Designing a nanobody against a Streptomyces TrkA C-terminal domain

The site on this TrkA C-terminal domain-containing protein from Streptomyces poses a mixed chemical problem. Greasy side chains and exposed loop backbone lie among charges of both signs, so a binder has to cover the hydrophobic parts while finding partners for the polar ones. Everything said here about structures and binding comes from computational prediction, with nothing measured.

Target sequence: MARCAGFDYALVRTVAPDLVTSIPLGRGQVRSKYGVTVVGIERPGEDFTYATAETVVQKGVVIVVTGKTHAVETFAELS

Starting nanobody: EVQLVESGGGVVQPGGSLRLSCVASRIILSDDLFAWYRQTPGNQRDWLATIGEGDSTDYADSVKGRFTVSRDNAKNTVYLQMNSLRPEDTALYYCRDLDYDYWGQGTLVTVSS

Predicted structure:
Amino acid sequence: MARCAGFDYALVRTVAPDLVTSIPLGRGQVRSKYGVTVVGIERPGEDFTYATAETVVQKGVVIVVTGKTHAVETFAELS
Amino acid sequence: EVQLVESGGGVVQPGGSLRLSCVASRIILSDDLFAWYRQTPGNQRDWLATIGEGDSTDYADSVKGRFTVSRDNAKNTVYLQMNSLRPEDTALYYCRDLDYDYWGQGTLVTVSS
């Protein structure tokens, strides 16, 4: 898990937890429930892309999340 | 641990209504995030509606105004009221508990004249 030096925020790559898959990111309550924002995704065989509220993440996809360090660490433990 | 069982599917004419039920096998927390999905052969499951904390609801544009999600915590049941049904609503319908990623087995809805 990588952190920004001097800030209480982190930026982490993680395999998407099952509970965030198969629903548009903006409708799955990820930010409101876990306090993290999905900023990017890496689908198998594809380059990194920025996430939008309409992005749907499937099982096995890697996501990049940011938020306060504790929230990001808690979120990453879901997968 | 928790099993979800959908029911209420069947055959209905266009313009008709159905109410689907999703019963949880154990008493569940009233603040679990539940969602309804549907799937046609050869396609991924499409998200339709979510009910969450405080009975807050959200809907996909394709069903907004026609479908209503609700729940009855006393019965451990989540409902999907489907009105103004169209042939393109024909699908296998699933409920999902998003807090634990539990899925039901599905209930078939066929809208046919």

Residues are numbered sequentially along each chain, not by an antibody scheme. In the starting model, the binder's framework residue Trp47 lies against target Ile23, Pro24 and Arg27, while framework Tyr37 and Gln44 hydrogen-bond to the target's Ser22 backbone and Gln58, respectively. The binding loops, CDR1 to CDR3, supply the other contacts. Every edit is to the binder, and each mutant is built on and compared with the running best, initially the starting nanobody.

1. Q: Rate D58N/D101Q: is it predicted to help, hurt or be neutral? A: It hurts. In the running best, Asp58 in CDR2 forms a salt bridge with target Arg27, while Asp101 in CDR3 sits against the like-charged target Asp18. Swapping both acids for amides removes a repulsion but also an attraction. The mutant cannot be placed reliably on the target, so its contacts are unknown and neither edit can be blamed alone.

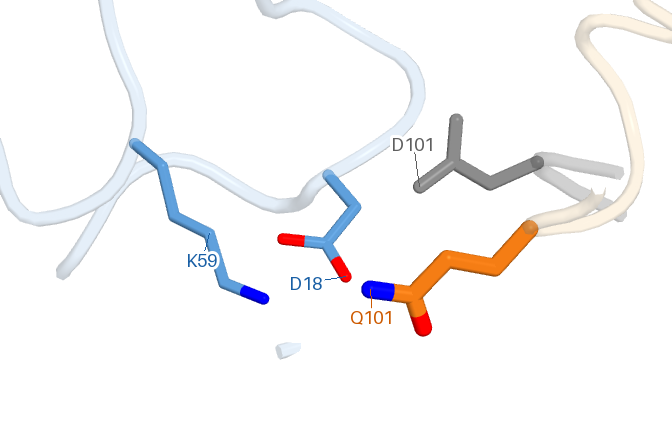
D101Q near target Asp18 and Lys59, overlaid on the earlier design's pose, with the old side chain gray, the new one orange and target residues blue. Only one of the repeated predictions is pictured each time, with dashes for its possible hydrogen bonds; the text counts only contacts that most of the models share.

2. Q: Does D58E/D101S make the binder stickier in the prediction? A: No, less sticky. Glu58 keeps the charge that pairs with target Arg27 but carries it one carbon farther out, and Ser101 removes the acid beside target Asp18. The charges look sensible, yet no dependable binding geometry emerges to show which edit costs more.

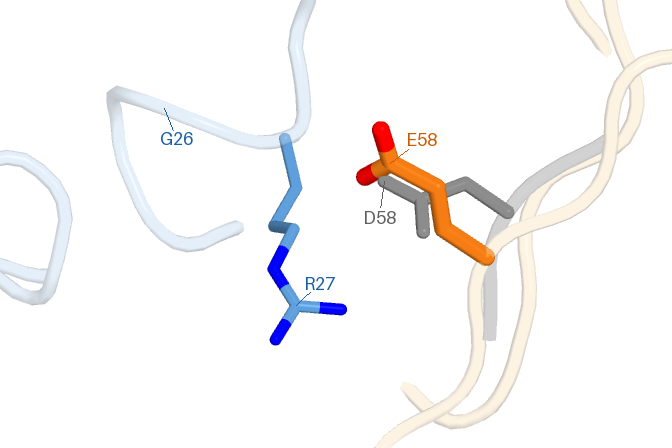
D58E with target Gly26 and Arg27.

3. Q: True or false: relative to the running best, L33F/R96I/L98Y is predicted to favor binding. A: False; it is expected to disfavor binding. Beforehand, Leu33 in CDR1 rests against target Gln29, and Leu98 in CDR3 grazes target Leu19 and Ile23. Arg96, also in CDR3, hydrogen-bonds to the target backbone at Asp18 and Thr21, which an isoleucine side chain cannot do. Lost bonds or crowding by the two rings could be responsible, but the mutant's placement is too uncertain to tell.

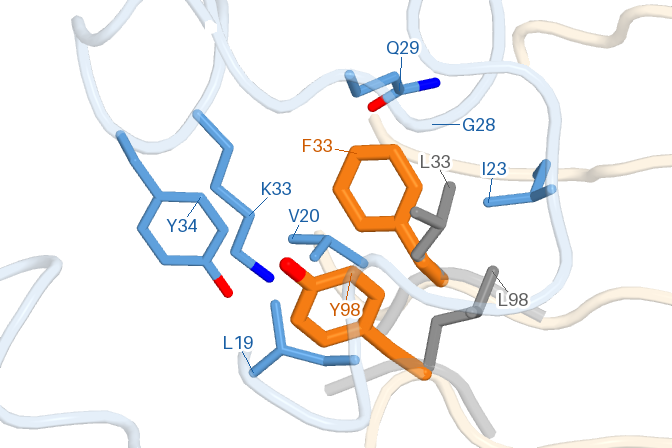
L98Y and L33F, overlaid on the earlier pose, near target Leu19, Ile23, Gln29 and Tyr34.

4. Q: Would L33T/L98E/D101G leave the modelled binder holding the target any differently? A: Yes, more weakly. Thr33 offers less hydrocarbon to target Gln29, Glu98 puts a charge near the greasy target Leu19 and Ile23, and Gly101 has no side chain to meet target Asp18. Any of these might matter, and the model settles on no trustworthy arrangement. The starting nanobody remains the running best.

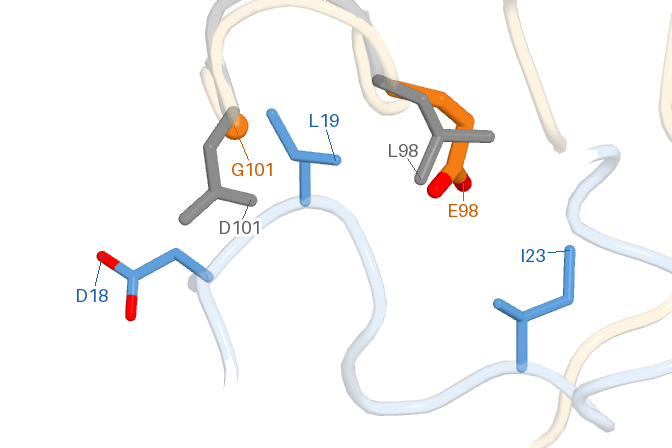
D101G and L98E, overlaid on the earlier pose, with target Asp18, Leu19 and Ile23.

5. Q: Rate T50S: does the prediction say it helps, hurts or is neutral? A: It helps. Thr50 in CDR2 only brushes target Ile23, and Ser50, one methyl group smaller, only brushes target Arg27. The gains lie elsewhere: the binder's Asp31 makes a backbone hydrogen bond to target Lys33, its Leu33 reaches target Gly28, and its Leu98 settles against target Ile23. A backbone hydrogen bond from binder Tyr59 to target Arg27 is lost. Trimming the methyl perhaps lets the surfaces seat better, and T50S is carried forward.

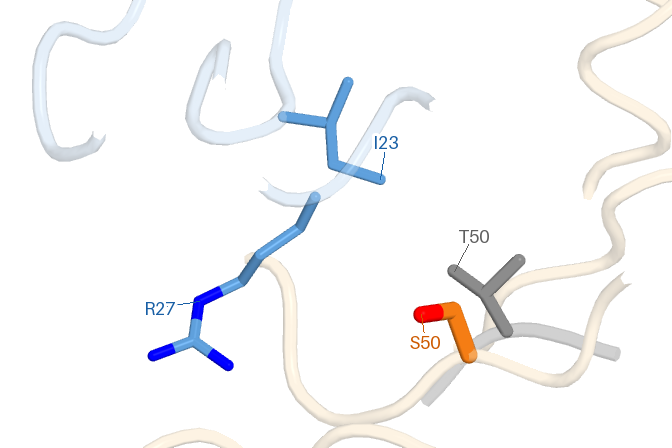
T50S with target Ile23 and Arg27.

6. Q: Is G52W/D58S expected to make the binder stickier? A: No, far less sticky. Gly52 in CDR2 lies just within reach of target Gln29, where tryptophan may find no room. Ser58 gives up the charge with which Asp58 pairs with target Arg27. Both are plausible costs, but no reliable complex is predicted and the two cannot be separated.

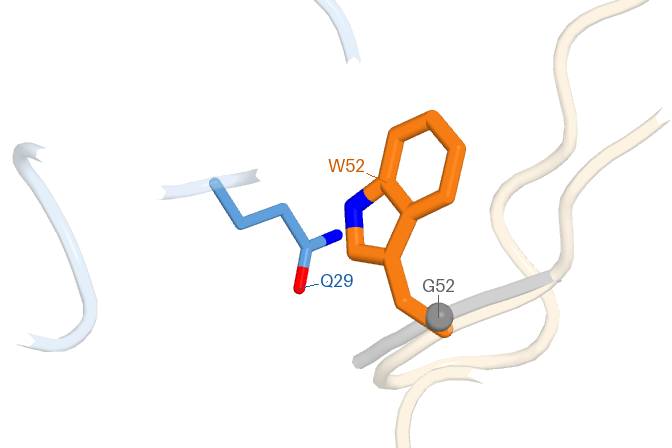
G52W, overlaid on the earlier pose, beside target Gln29.

7. Q: True or false: I28L/L98V would favor binding in the model, compared with the running best. A: True. Position 28 in CDR1 makes no lasting target contact as either isoleucine or leucine. At position 98, leucine leans on target Ile23, whereas the shorter valine sits against target Leu19, and neighboring binder Asp99 gains a hydrogen bond to target Tyr34. A compact hydrophobic residue may help CDR3 fit, although an indirect effect of Leu28 cannot be excluded. Both edits are kept.

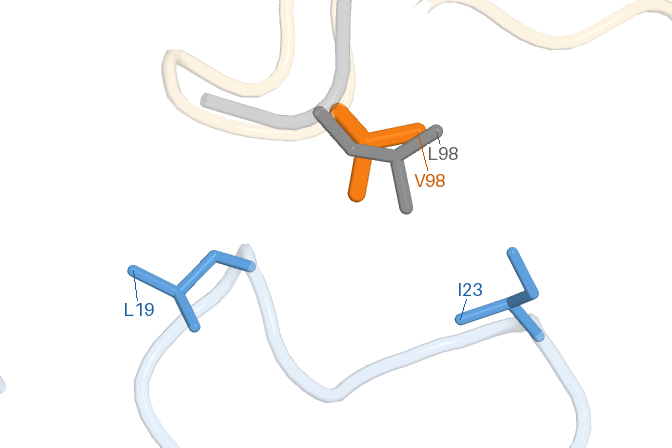
L98V with target Leu19 and Ile23.

8. Q: Would E53D/Y59N/D101N change the predicted hold on the target? A: Yes, it binds more strongly. In CDR2, Glu53 hardly meets target Gln29, while Asp53 makes a backbone hydrogen bond to it. Tyr59 has by now regained its backbone bond to target Arg27, and Asn59 keeps it. Asn101 gives up a salt bridge with target Lys59 but turns the repulsion from target Asp18 into a hydrogen bond.

Elsewhere, binder Asp31 adds a backbone hydrogen bond to target Gln29 and a salt bridge with target Lys33, and framework Asp61 pairs with target Arg27. No edit can take sole credit, and all three join the running best.

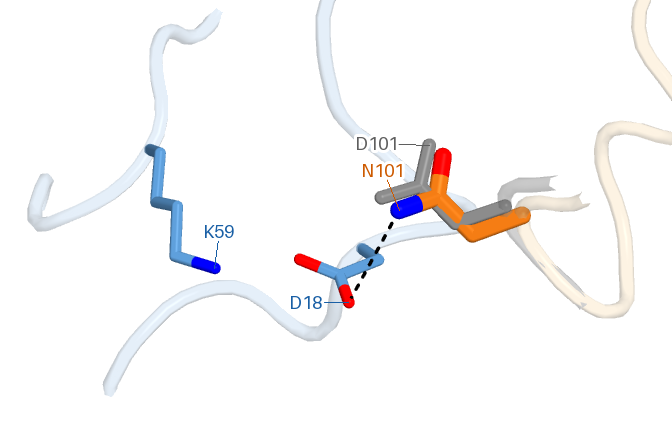
D101N with target Asp18 and Lys59.

9. Q: Rate L33Y: is it computed to help, hurt or be neutral? A: It hurts badly. Leu33 fits against target Gly28 and Gln29. Tyrosine keeps the Gln29 contact, reaches target Ile23 and hydrogen-bonds to the target's Arg27 backbone. However, binder Asp31 loses both its backbone bonds, to target Gln29 and Lys33, and its salt bridge with that lysine. The ring probably displaces CDR1, costing more than its own contacts return.

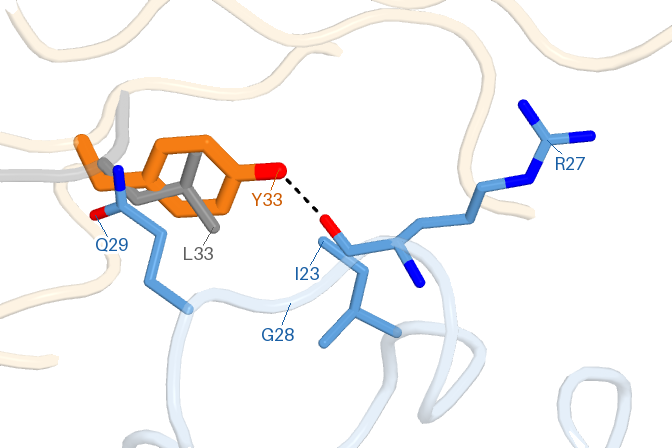
L33Y with target Ile23, Arg27, Gly28 and Gln29.

10. Q: Does V98F make the modelled binder stickier? A: No, much less sticky. Val98 contacts target Leu19, while phenylalanine lies against target Ile23 instead. Binder Asp31 again loses all three of its bonds to target Gln29 and Lys33. Extra bulk in CDR3 seems to shift the binder enough to loosen CDR1.

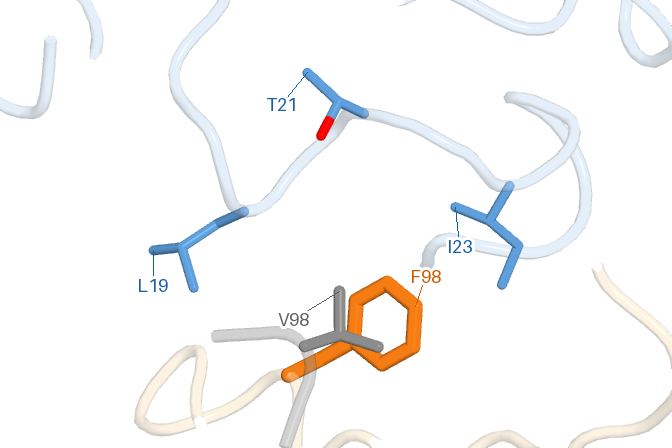
V98F with target Leu19, Thr21 and Ile23.

11. Q: True or false: V98M is expected to favor binding over the running best. A: False; it is predicted to disfavor binding strongly. Methionine is flexible, yet it too trades target Leu19 for Ile23. Binder Asp31 and Asp32 lose their salt bridges with target Lys33, and Asp31 loses its backbone bond to target Gln29. Leucine, phenylalanine and methionine all end up at the same isoleucine, suggesting that valine's shortness is what suits this position.

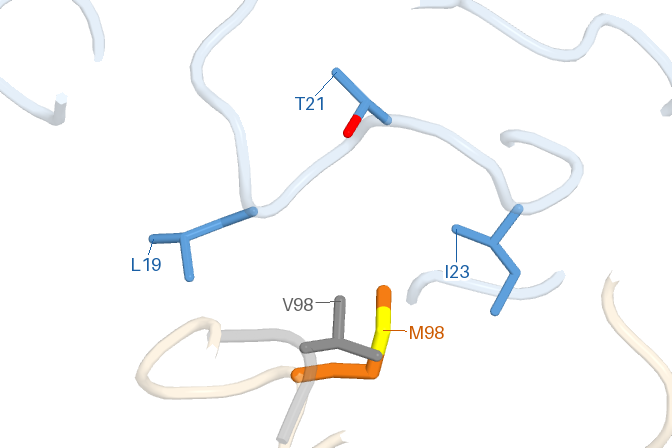
V98M with target Leu19, Thr21 and Ile23.

12. Q: Would L33I leave the binder attached any differently in the prediction? A: Yes, far more weakly. Isoleucine touches target Gly28 and Gln29 just as leucine does, and binder Val98 even gains contact with target Ile23. Still, binder Asp31 and Asp32 lose their salt bridges with target Lys33, and Asp31 its backbone bond to target Gln29. The contacts at position 33 do not explain this; branching closer to the backbone may alter how CDR1 lies.

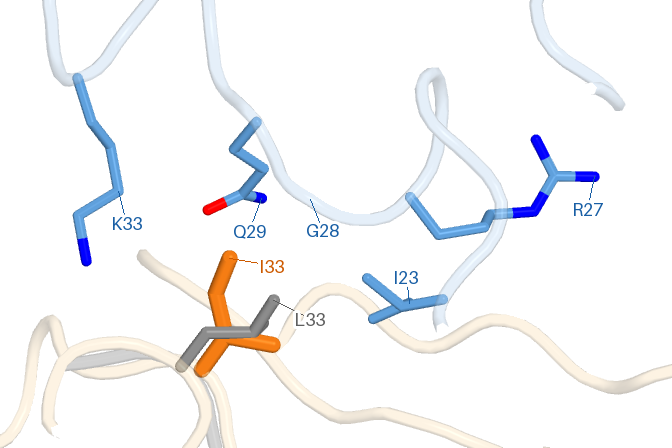
L33I with target Gly28, Gln29 and Lys33 among the surrounding residues.

13. Q: Rate L33N/D53K: is it expected to help, hurt or be neutral? A: It hurts severely. Asn33 stays against target Gln29 and hydrogen-bonds to the target's Arg27 backbone, but leaves target Gly28. Lys53 reverses a charge and only skims target Gln29, losing the backbone bond that Asp53 makes. As with L33I, binder Val98 picks up target Ile23 while the same three bonds from binder Asp31 and Asp32 disappear. Either edit could be responsible.

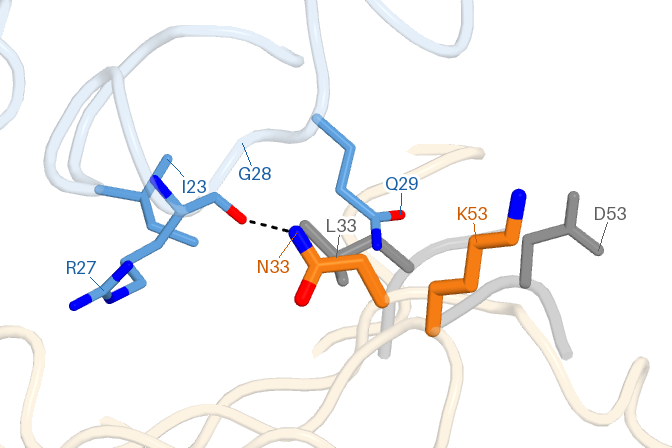
L33N and D53K with target Ile23, Arg27, Gly28 and Gln29.

14. Q: Is the binder predicted to be stickier with S50N/D99N? A: No, far less sticky. Asn50 presses against target Ile23, where serine only grazes target Arg27. Asn99 still hydrogen-bonds to target Tyr34, but the salt bridge from Asp99 to target Lys33 becomes a plain hydrogen bond. Binder Asn59 and Asp61 lose their bonds to target Arg27, and Asp31 its bond to target Gln29. Bulk at position 50 would fit the earlier gain from T50S, though the lost charge may matter as much.

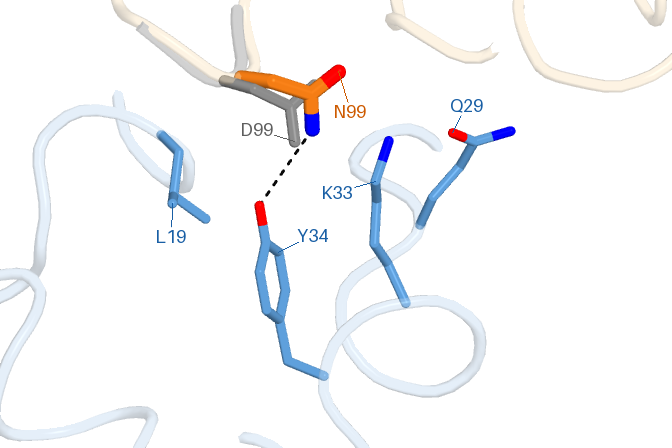
D99N with target Leu19, Gln29, Lys33 and Tyr34.

15. Q: True or false: relative to the running best, L33D would favor binding as modelled. A: False; it would disfavor binding heavily. Aspartate puts a charge where leucine covers target Gly28 and Gln29. The mutant has no credible docked position, so the cause is an inference: burying a carboxylate here probably costs too much lost hydration.

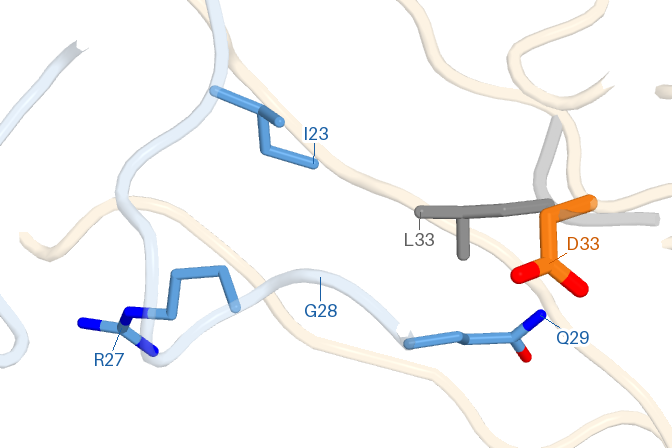
L33D, overlaid on the earlier pose, with target Ile23, Arg27, Gly28 and Gln29.

16. Q: Would D58E alone make any difference to predicted binding? A: Yes, it binds more weakly. Like aspartate, glutamate lies against target Arg27 and forms the salt bridge. Yet binder Asp31 loses its backbone bond to target Gln29 and its salt bridge with target Lys33. The longer side chain may nudge the binder out of register, so keeping the charge appears not to be enough.

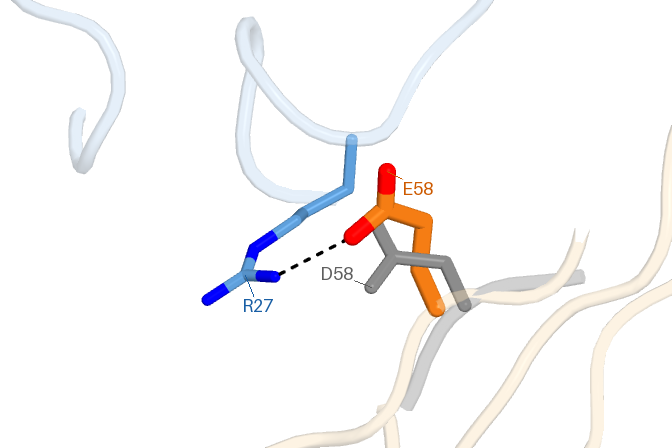
D58E with target Arg27.

The best design overall is mutant 8, which carries I28L/T50S/E53D/Y59N/L98V/D101N. It is predicted to bind far better than the starting nanobody, with a confidently modelled interface.

Final sequence: EVQLVESGGGVVQPGGSLRLSCVASRILLSDDLFAWYRQTPGNQRDWLASIGDGDSTDNADSVKGRFTVSRDNAKNTVYLQMNSLRPEDTALYYCRDVDYNYWGQGTLVTVSS

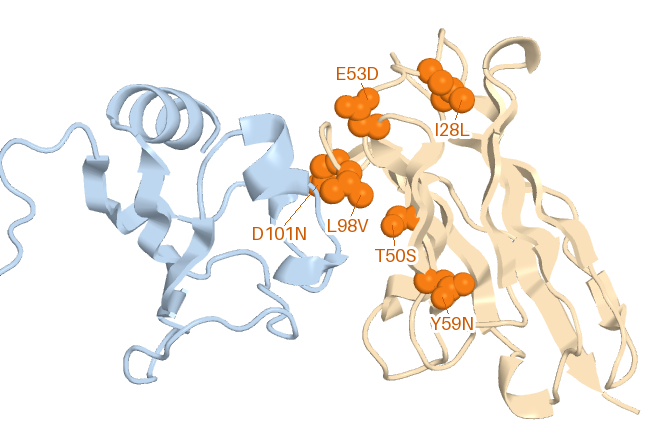
The whole final complex, with the target pale blue, the binder pale orange and side chains that differ from the start as orange spheres.

The predictions favor a binder that meets the target's two basic residues with acids: Asp31, Asp32 and Asp99 around target Lys33, and Asp58 and Asp61 at target Arg27. Beside the acidic target Asp18, the favored design has a neutral Asn101, though this edit comes in a group, as do Asp53 and Asn59 with their backbone bonds. Binder Tyr37, Gln44, Trp47 and Arg96 hold their contacts from start to finish, but none is tested alone.

For close fit, the predictions favor leucine at binder position 33 over target Gly28 and Gln29, a short valine at 98 against target Leu19, and a small serine at 50. They argue against every replacement tried for Leu33, against bulk at 98 and against lengthening Asp58. Above all, they disfavor edits that keep or add a local contact while pulling binder Asp31 away from target Gln29 and Lys33.